Substitutions in a minibinder against Brachyspira CheX

The starting design was a 65-residue minibinder that sat against the Brachyspira chemotaxis protein CheX through its first two helices and the loop between them. All structures and outcomes described here were computed, and no binding was measured.

Target sequence: MFDLDVVNAFSKGTVVILKSYFNSNVGKGSIKIHRNANHVGGVIVFIGINGDLSGRLMFNMSKATAFKLASALNMESITVIDDMFISTIKEFVNMVAGSAINELSTKHIDLDMTPPAILMSDQLSMLERENDQILSICYKTELGEIFMNLIIFNQTPS

Starting design: SMIGLIKLMFTLPDPPNGPERYEYILRVLRKLLKKYEGDPEVRAEIESLIAEAQRKAAAWARRQQ

In silico complex, binder last:
Amino acid sequence: MFDLDVVNAFSKGTVVILKSYFNSNVGKGSIKIHRNANHVGGVIVFIGINGDLSGRLMFNMSKATAFKLASALNMESITVIDDMFISTIKEFVNMVAGSAINELSTKHIDLDMTPPAILMSDQLSMLERENDQILSICYKTELGEIFMNLIIFNQTPS
Amino acid sequence: SMIGLIKLMFTLPDPPNGPERYEYILRVLRKLLKKYEGDPEVRAEIESLIAEAQRKAAAWARRQQ
């Protein structure tokens, strides 16, 4: 089961970043705990989380939503997958992870993050190990649906 | 707002991929500077943010040397 402080930090971080720009309510569609990431196709951007716990933060969205996000954040129409698109989508996950790390630091949970990576495909599916749980939250935004997937790796029993 | 987002970004821990954050910030701030060129108060604020982003980028570059 996920630690509530950790879930809240990443969820709040997502909302804070989205609301800082879009000025709209971010609706939550569904919250799921499962072994597989959402299978929606399009764009995945992810970052490793390490320190007092180990895991992965991953965002999944359609290509159309990703282009809109990149365009909004760059104040420029972005219609091709180029360095600016990739850098912007990577920075989005950097910002959310950074916000969550700051929040968790105030609760004495010290985390760090890895460089982000981006994957793009028309059909995406991820399978985590049996003991790894995925928490998925759908954020409904004016740009489209953005799925946050938080994976906390099963820790060695002590 | 975009200026609000950039101010928030200065409060976040430095990302592991180095100066890319500050390159992004500078790119957007230059667009904002053009957009608000007729508003001296907003322009001064944007110029202050540009200077801060340049200092952060330079500090990062020195750590790499």
């Amino acid at each position: 089961m996920f630690d509530l402080d950790v879930v809240n930090a990443f969820s709040k971080g997502t909302v804070v970043i989205l609301k800082s720009y879009f000025n709209s309510n971010v609706g939550k569609g569904s919250i799921k705990i499962h072994r597989n990431a959402n299978h929606v196709g399009g764009v995945i951007v992810f970052i490793g989380i390490n320190g007092d716990l180990s895991g992965r933060l991953m965002f999944n969205m359609s290509k159309a939503t990703a282009f809109k996000l990149a365009s909004a954040l760059n104040m420029e129409s972005i219609t091709v997958i180029d360095d600016m698109f990739i850098s912007t989508i990577k920075e989005f996950v950097n910002m959310v992870a950074g916000s969550a790390i700051n929040e968790l630091s105030t609760k004495h949970i010290d985390l760090d993050m890895t460089p982000p990576a981006i994957l793009m495909s028309d059909q995406l599916s991820m399978l985590e190990r049996e003991n790894d749980q995925i928490l998925s939250i759908c954020y409904k935004t004016e740009l489209g649906e953005i799925f946050m997937n938080l994976i906390i790796f099963n820790q060695t029993p002590s | 707002s975009m200026i609000g987002l950039i101010k928030l970004m200065f409060t976040l821990p430095d990302p592991p991929n180095g100066p890319e954050r500050y390159e992004y910030i500078l790119r957007v701030l230059r667009k904002l500077l053009k957009k608000y060129e007729g508003d001296p108060e907003v322009r001064a604020e944007i110029e202050s943010l540009i200077a801060e982003a340049q200092r952060k980028a330079a500090a990062w570059a020195r750590r790499q040397q």

Target residues are marked "CheX" throughout, and all others belong to the binder. On helix 1, M2, L5, L8 and M9 covered a largely nonpolar surface that included CheX I17, Y21, L73, M75 and M95. The loop from L12 to N17 lay across CheX N94, G98, S99 and M113 to P115. On helix 2, Y24, R27 and L32 rested against CheX L73, M84 and M75, respectively, while R21 and K31 formed salt bridges with CheX E91 and E76. Each trial was made from, and compared with, the best design so far, called the baseline.

(1) M2V+P13H, compared with the baseline, was predicted to reduce affinity for CheX. On helix 1, the shorter V2 still met CheX Y21 and M75 but no longer reached CheX L73. In the loop, H13 kept the contact with CheX G98, added CheX I101 and M113, and hydrogen-bonded to CheX D112. These gains may have been outweighed by the loss of methionine's reach or proline's rigidity.

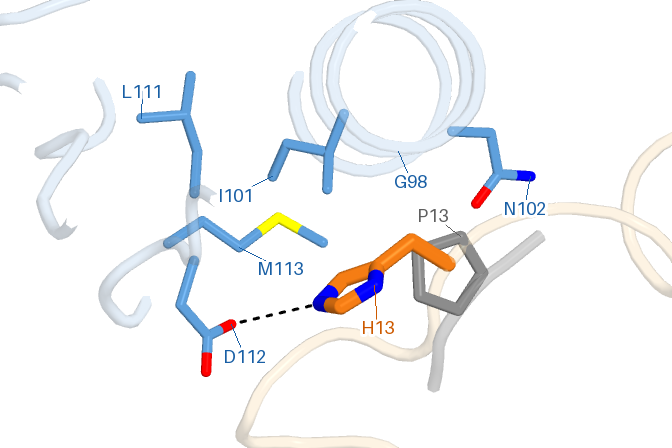
P13H near CheX G98, I101, D112 and M113, with the old side chain in gray, the new one in orange and target residues in blue. Only one of the repeated predictions is pictured each time, with dashes for its possible hydrogen bonds; the text follows the consensus of the predictions, so the two can differ.

(2) With S1K+K35I, the binder was predicted to grip the target far less well. The N-terminal S1 had formed a backbone-to-backbone hydrogen bond with CheX S20, whereas K1 only brushed CheX S20, Y21 and N23. Position 35 on helix 2 grazed CheX M75 with either side chain. The visible loss was at the terminus, although neither substitution was tested alone.

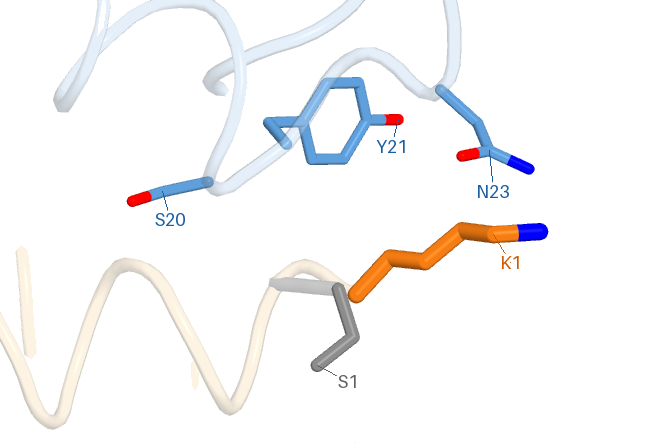
S1K beside CheX S20, Y21 and N23.

(3) The R27E+K31E variant was modelled as a far worse binder than the baseline. On helix 2, R27 had lain against CheX M84, and K31 had engaged the CheX N74 backbone, CheX M75 and CheX E76. The variant could not be placed reliably on the target. Reversing both charges plausibly turned an attraction to CheX E76 into repulsion.

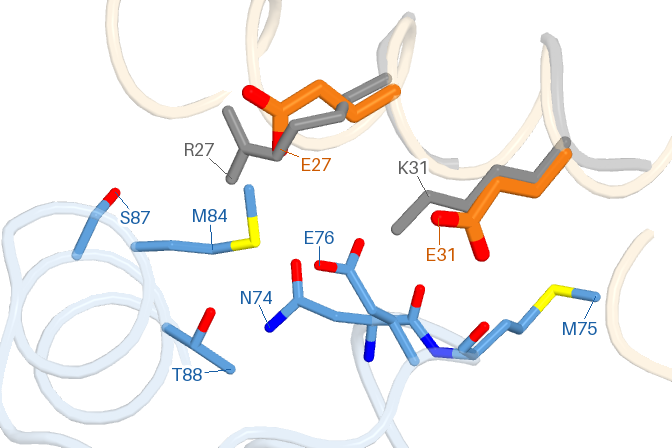
R27E+K31E laid onto the baseline's pose, near CheX N74, M75, E76 and M84.

(4) For D14W+P15V, the prediction was reduced binding. In the loop, D14 had only skimmed CheX M113, and the bulky W14 found no lasting partner. V15 lay against CheX M113, whereas P15 had met CheX N94, and L8 lost its packing on CheX I17. Removing the proline may have loosened the loop.

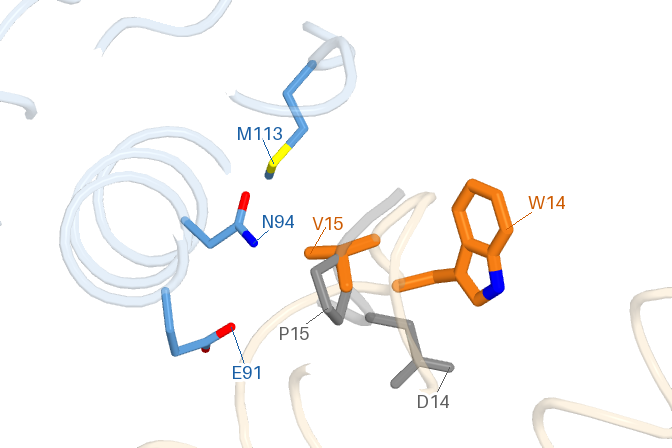
D14W+P15V with CheX E91, N94 and M113.

(5) E20L+K35M was predicted to leave affinity about where it was. On helix 2, L20 gave up the glutamate's marginal contact with CheX S87, while M35 settled against CheX M75, which the lysine had only grazed. The added nonpolar contact brought no evident net benefit, and the pair was not carried forward.

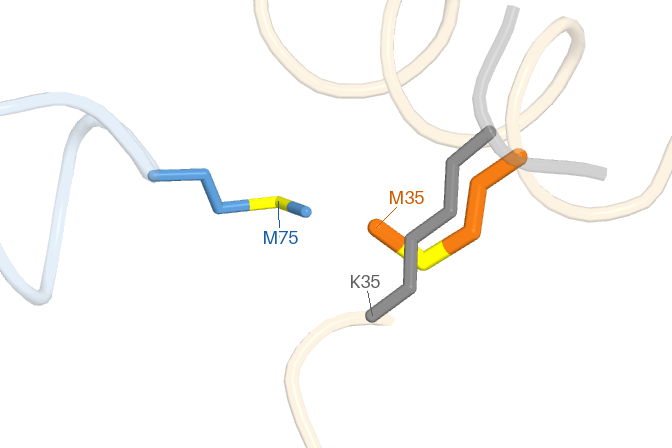
K35M next to CheX M75.

(6) With L8I+R27E, the modelled grip on the target weakened. L8 on helix 1 had packed against CheX I17, but the β-branched I8 made only glancing contact with CheX V16, I17 and S20. E27 largely withdrew from CheX M84. Both side chains appeared to fit less closely than those they replaced.

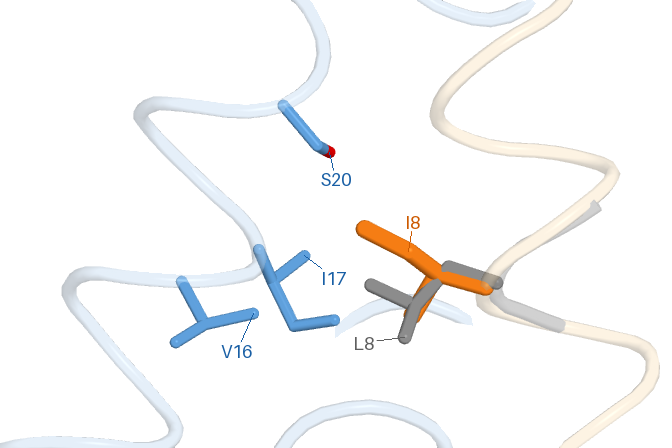
L8I facing CheX V16, I17 and S20.

(7) The L5T+P13D variant was predicted to be a worse binder than the baseline. On helix 1, T5 hydrogen-bonded to CheX S20 and met CheX Y21, but lacked leucine's contacts with CheX I17 and M95. D13 left CheX G98, and L8 left CheX I17. New contacts from L12 to CheX G98 and from Y24 to CheX Y21 and E91 apparently did not make up for the lost packing.

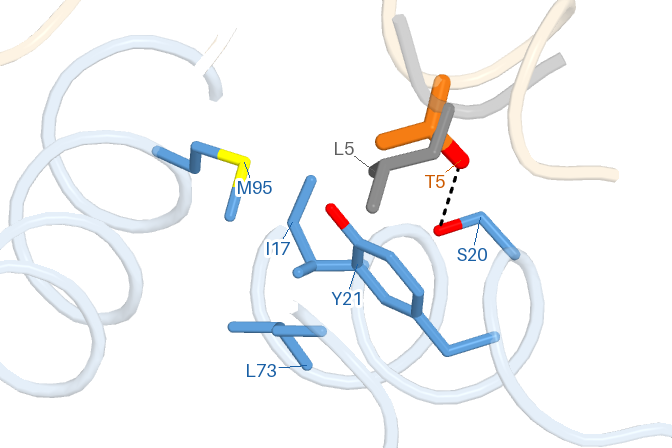
L5T among CheX I17, S20, Y21 and M95.

(8) For L5G+R27M, the computed outcome was weaker binding. Without a side chain, G5 retained only faint contact with CheX S20 and Y21, while M27 left CheX M84 and just reached CheX N74. Glycine probably left a nonpolar patch uncovered and may also have destabilized helix 1.

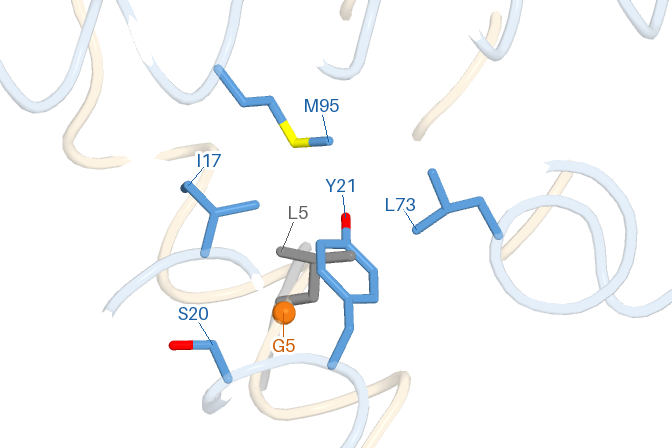
L5G with CheX I17, S20, Y21 and M95.

(9) T11N+V28L, compared with the baseline, was predicted to roughly preserve affinity. At the end of helix 1, N11 kept the hydrogen bond to CheX N102, as might be expected of a bond made through the backbone. On helix 2, the longer L28 firmed up light contacts with CheX N74 and M75, and Y24 gained contact with CheX E91. The extra packing gave no clear advantage, and the baseline was retained.

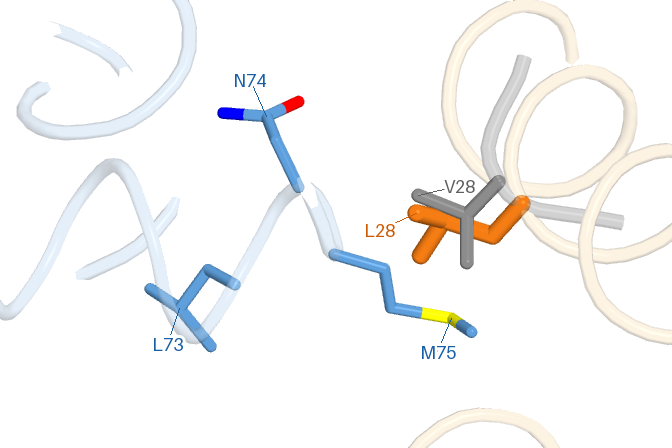
V28L beside CheX L73, N74 and M75.

(10) With R21I+L32F, the binder was expected to hold the target far more weakly. On helix 2, R21 had paired with CheX E91 and L32 had rested on CheX M75, but no dependable arrangement emerged for the variant. Isoleucine cannot form the salt bridge, and phenylalanine may have been too bulky, so either could have contributed.

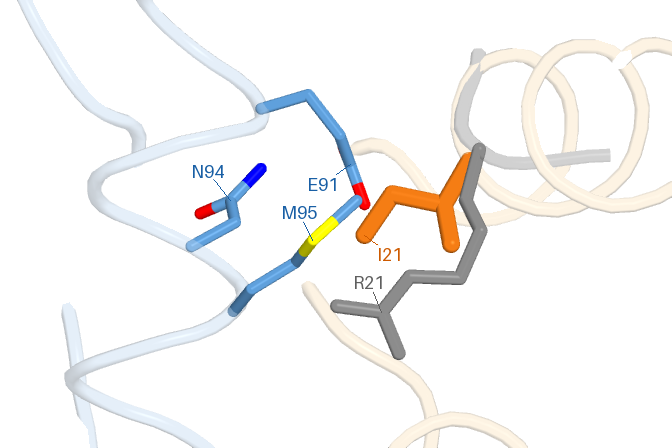
R21I with CheX E91, N94 and M95.

(11) The R21N+Y24M variant was computed to bind less well than the baseline. N21 replaced the salt bridge to CheX E91 with a hydrogen bond. M24 lay against CheX T88 and E91, giving up tyrosine's packing and hydrogen bond at CheX L73. P13, N17 and V28 gained contacts, while P15 lost CheX N94. Loss of the positive charge, the aromatic ring or both was a plausible cause.

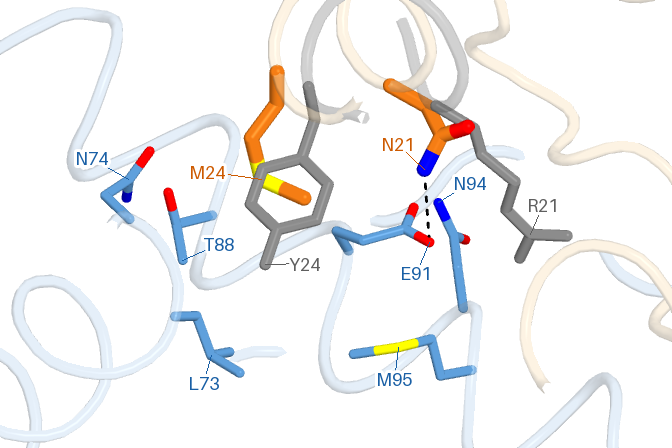
R21N+Y24M near CheX L73, T88 and E91.

(12) For L5N+R27K, the prediction was greatly reduced binding. N5 hydrogen-bonded to CheX S20, including its backbone, and met CheX Y21, but no longer covered CheX I17 and M95. S1 lost its own bond to CheX S20, and K27 scarcely reached CheX M84. As with threonine, polar bonds at position 5 seemed a poor exchange for nonpolar packing.

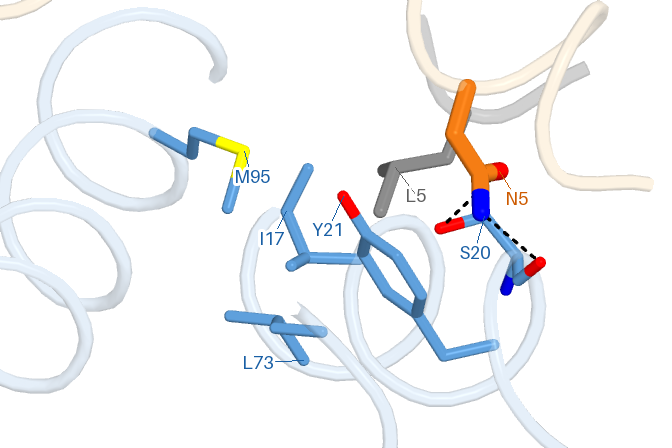
L5N among CheX I17, S20, Y21 and M95.

(13) L8H+Y24F, compared with the baseline, was predicted to enhance affinity. On helix 1, H8 packed against CheX V16, whereas leucine had met CheX I17. F24 stayed on CheX L73 without the hydroxyl that had bonded to its backbone, suggesting that this bond was dispensable. L5 also lost its packing on CheX M95, so the contacts did not readily explain the gain. This variant became the baseline.

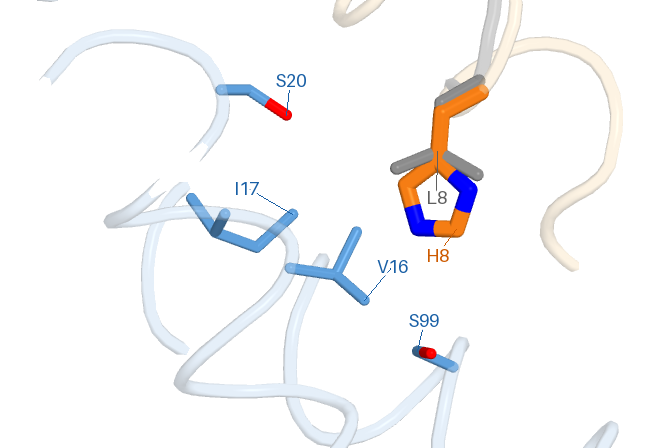
L8H facing CheX V16, I17 and S20.

(14) With M9Y+E20A, the predicted grip was weaker than that of the new baseline. On helix 1, Y9 kept methionine's contact with CheX M95 but not with CheX E91. A20, like the glutamate, only grazed CheX S87. F24 and V28 gained packing around CheX N74, while M2 lost CheX L73. The rigid ring may have fitted less well than a flexible methionine.

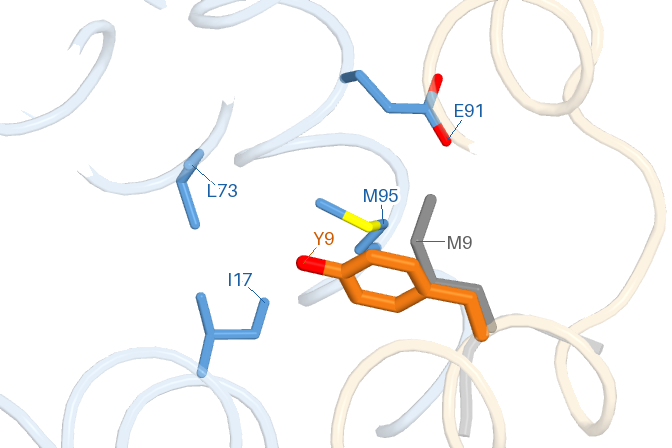
M9Y with CheX I17, L73, E91 and M95.

(15) The E20D+R21Q variant was modelled as a worse binder than the baseline. D20 had no persistent contact, and Q21 met CheX E91 through a hydrogen bond instead of a salt bridge. L5 regained CheX M95 and F24 reached CheX E91, but P15 lost CheX N94. The result again suggested that a neutral amide could not stand in for arginine.

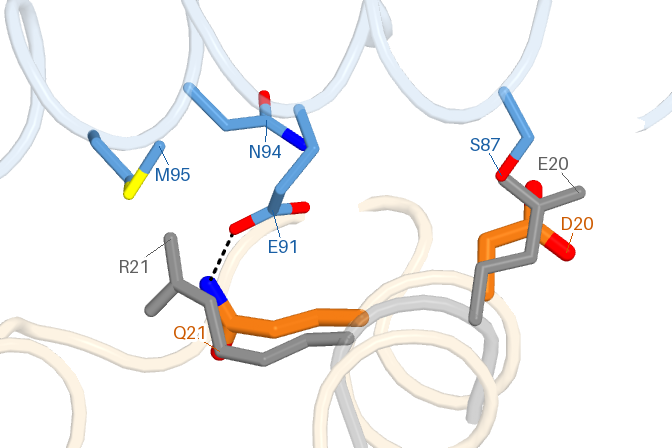
E20D+R21Q near CheX S87, E91 and N94.

(16) For P13L+R21K, the computed effect was reduced binding. In the loop, L13 traded proline's contact with CheX G98 for CheX I101 and M113. K21 lay against CheX E91 but formed no salt bridge despite its charge, while L5 and F24 gained the same contacts as in the preceding trial. Arginine's geometry, proline's stiffness or both may have mattered.

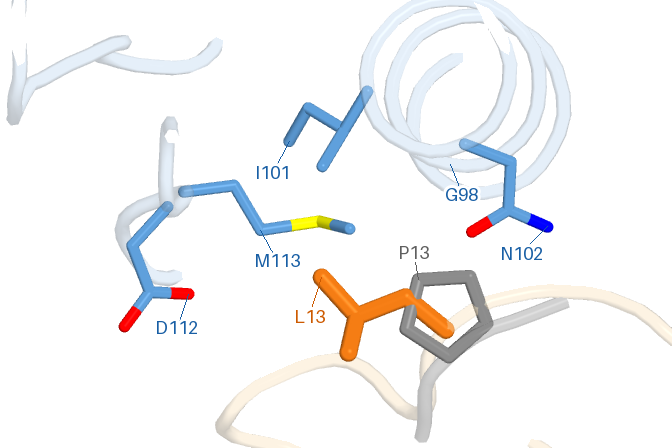
P13L beside CheX G98, I101 and M113.

(17) P19D+S48R was predicted to raise affinity above the baseline. Neither position 19 on helix 2 nor position 48 on helix 3 made sustained contact with the target, before or after. However, E20 gained a salt bridge with CheX K90, and F24 packed against CheX E91. The effect was presumably indirect, perhaps through an adjustment at the start of helix 2, where aspartate is generally favorable. Both substitutions were carried forward.

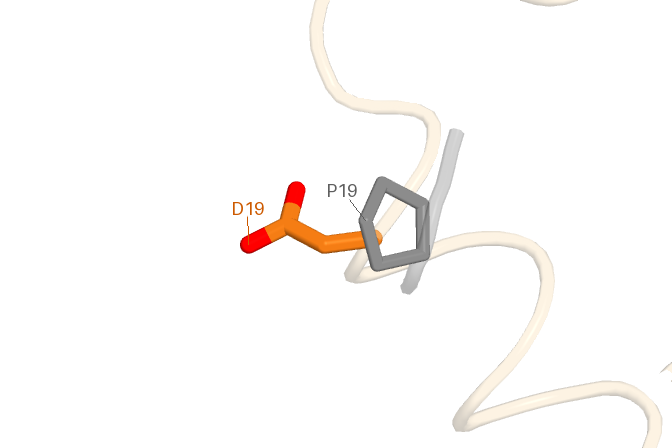
P19D, with no target residue near enough to be drawn.

(18) With R21H+K31M, the binder was predicted to grip less well than the updated baseline. H21 hydrogen-bonded to CheX E91 and M31 rested on CheX M75 and E76, but their salt bridges were gone, as was the bond to the CheX N74 backbone. F24 shifted from CheX L73 to CheX T88, H8 lost CheX V16, and R27 bonded to CheX S87. The acidic target residues probably favored positively charged partners.

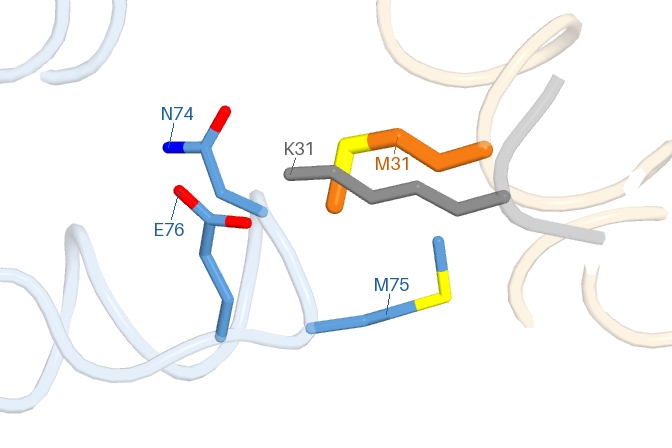
K31M next to CheX N74, M75 and E76.

(19) The S1V+L5F variant was computed to be a far worse binder than the baseline. Position 1 only brushed CheX S20 with either residue. L5 packed against CheX M95 in this baseline, and the larger F5 also reached CheX I17 and L73, while M2 lost CheX L73. The ring may have crowded out M2, although the contacts did not account for so large a decline.

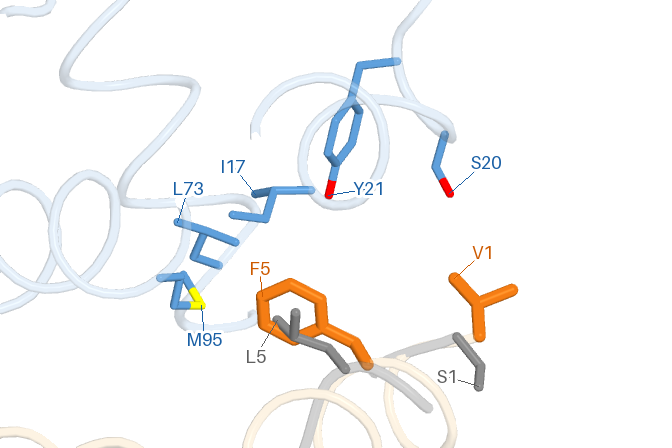
S1V+L5F with CheX I17, S20, L73 and M95.

The best design overall was that of trial 17, which carried L8H+P19D+Y24F+S48R. It was predicted to bind far better than the starting design, and its interface was modelled with confidence.

Final design: SMIGLIKHMFTLPDPPNGDERYEFILRVLRKLLKKYEGDPEVRAEIERLIAEAQRKAAAWARRQQ

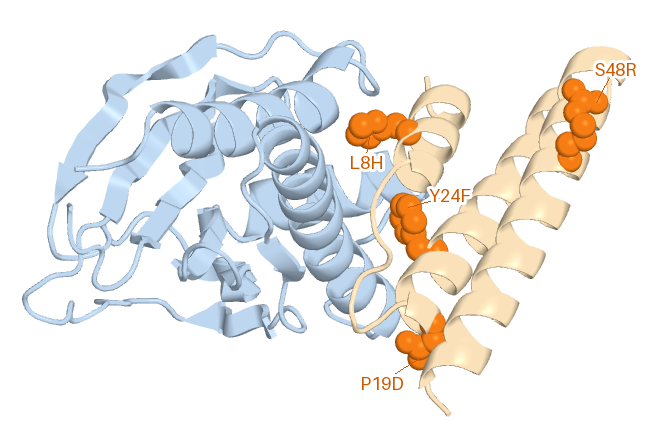
The final complex, with CheX in pale blue, the binder in pale orange and the side chains that differ from the start as orange spheres.

Because substitutions always came in pairs, the preferences of single positions remain inferences. On helix 1, the predictions favored flexible or medium-sized nonpolar side chains: M2 against CheX L73 and M75, and L5 and M9 against CheX M95. Variants with glycine, a polar residue or phenylalanine at position 5 all fared worse. In the loop, they favored keeping P13 on CheX G98 and P15 on CheX N94. L12, P16 and N17 also carried the interface but were never varied.

On helix 2, the predictions favored arginine at position 21 for CheX E91, arginine at 27 over CheX M84 and lysine at 31 for CheX E76, with F24 on CheX L73 and L32 on CheX M75. F24 was favored together with H8, which lay on CheX V16, and D19 together with R48, a pair that brought E20 into a salt bridge with CheX K90. Overall, the predictions favored a closely fitted nonpolar face, a proline-rich loop and basic residues opposite the target's glutamates, and they disfavored trading any of these for extra bulk or new hydrogen bonds.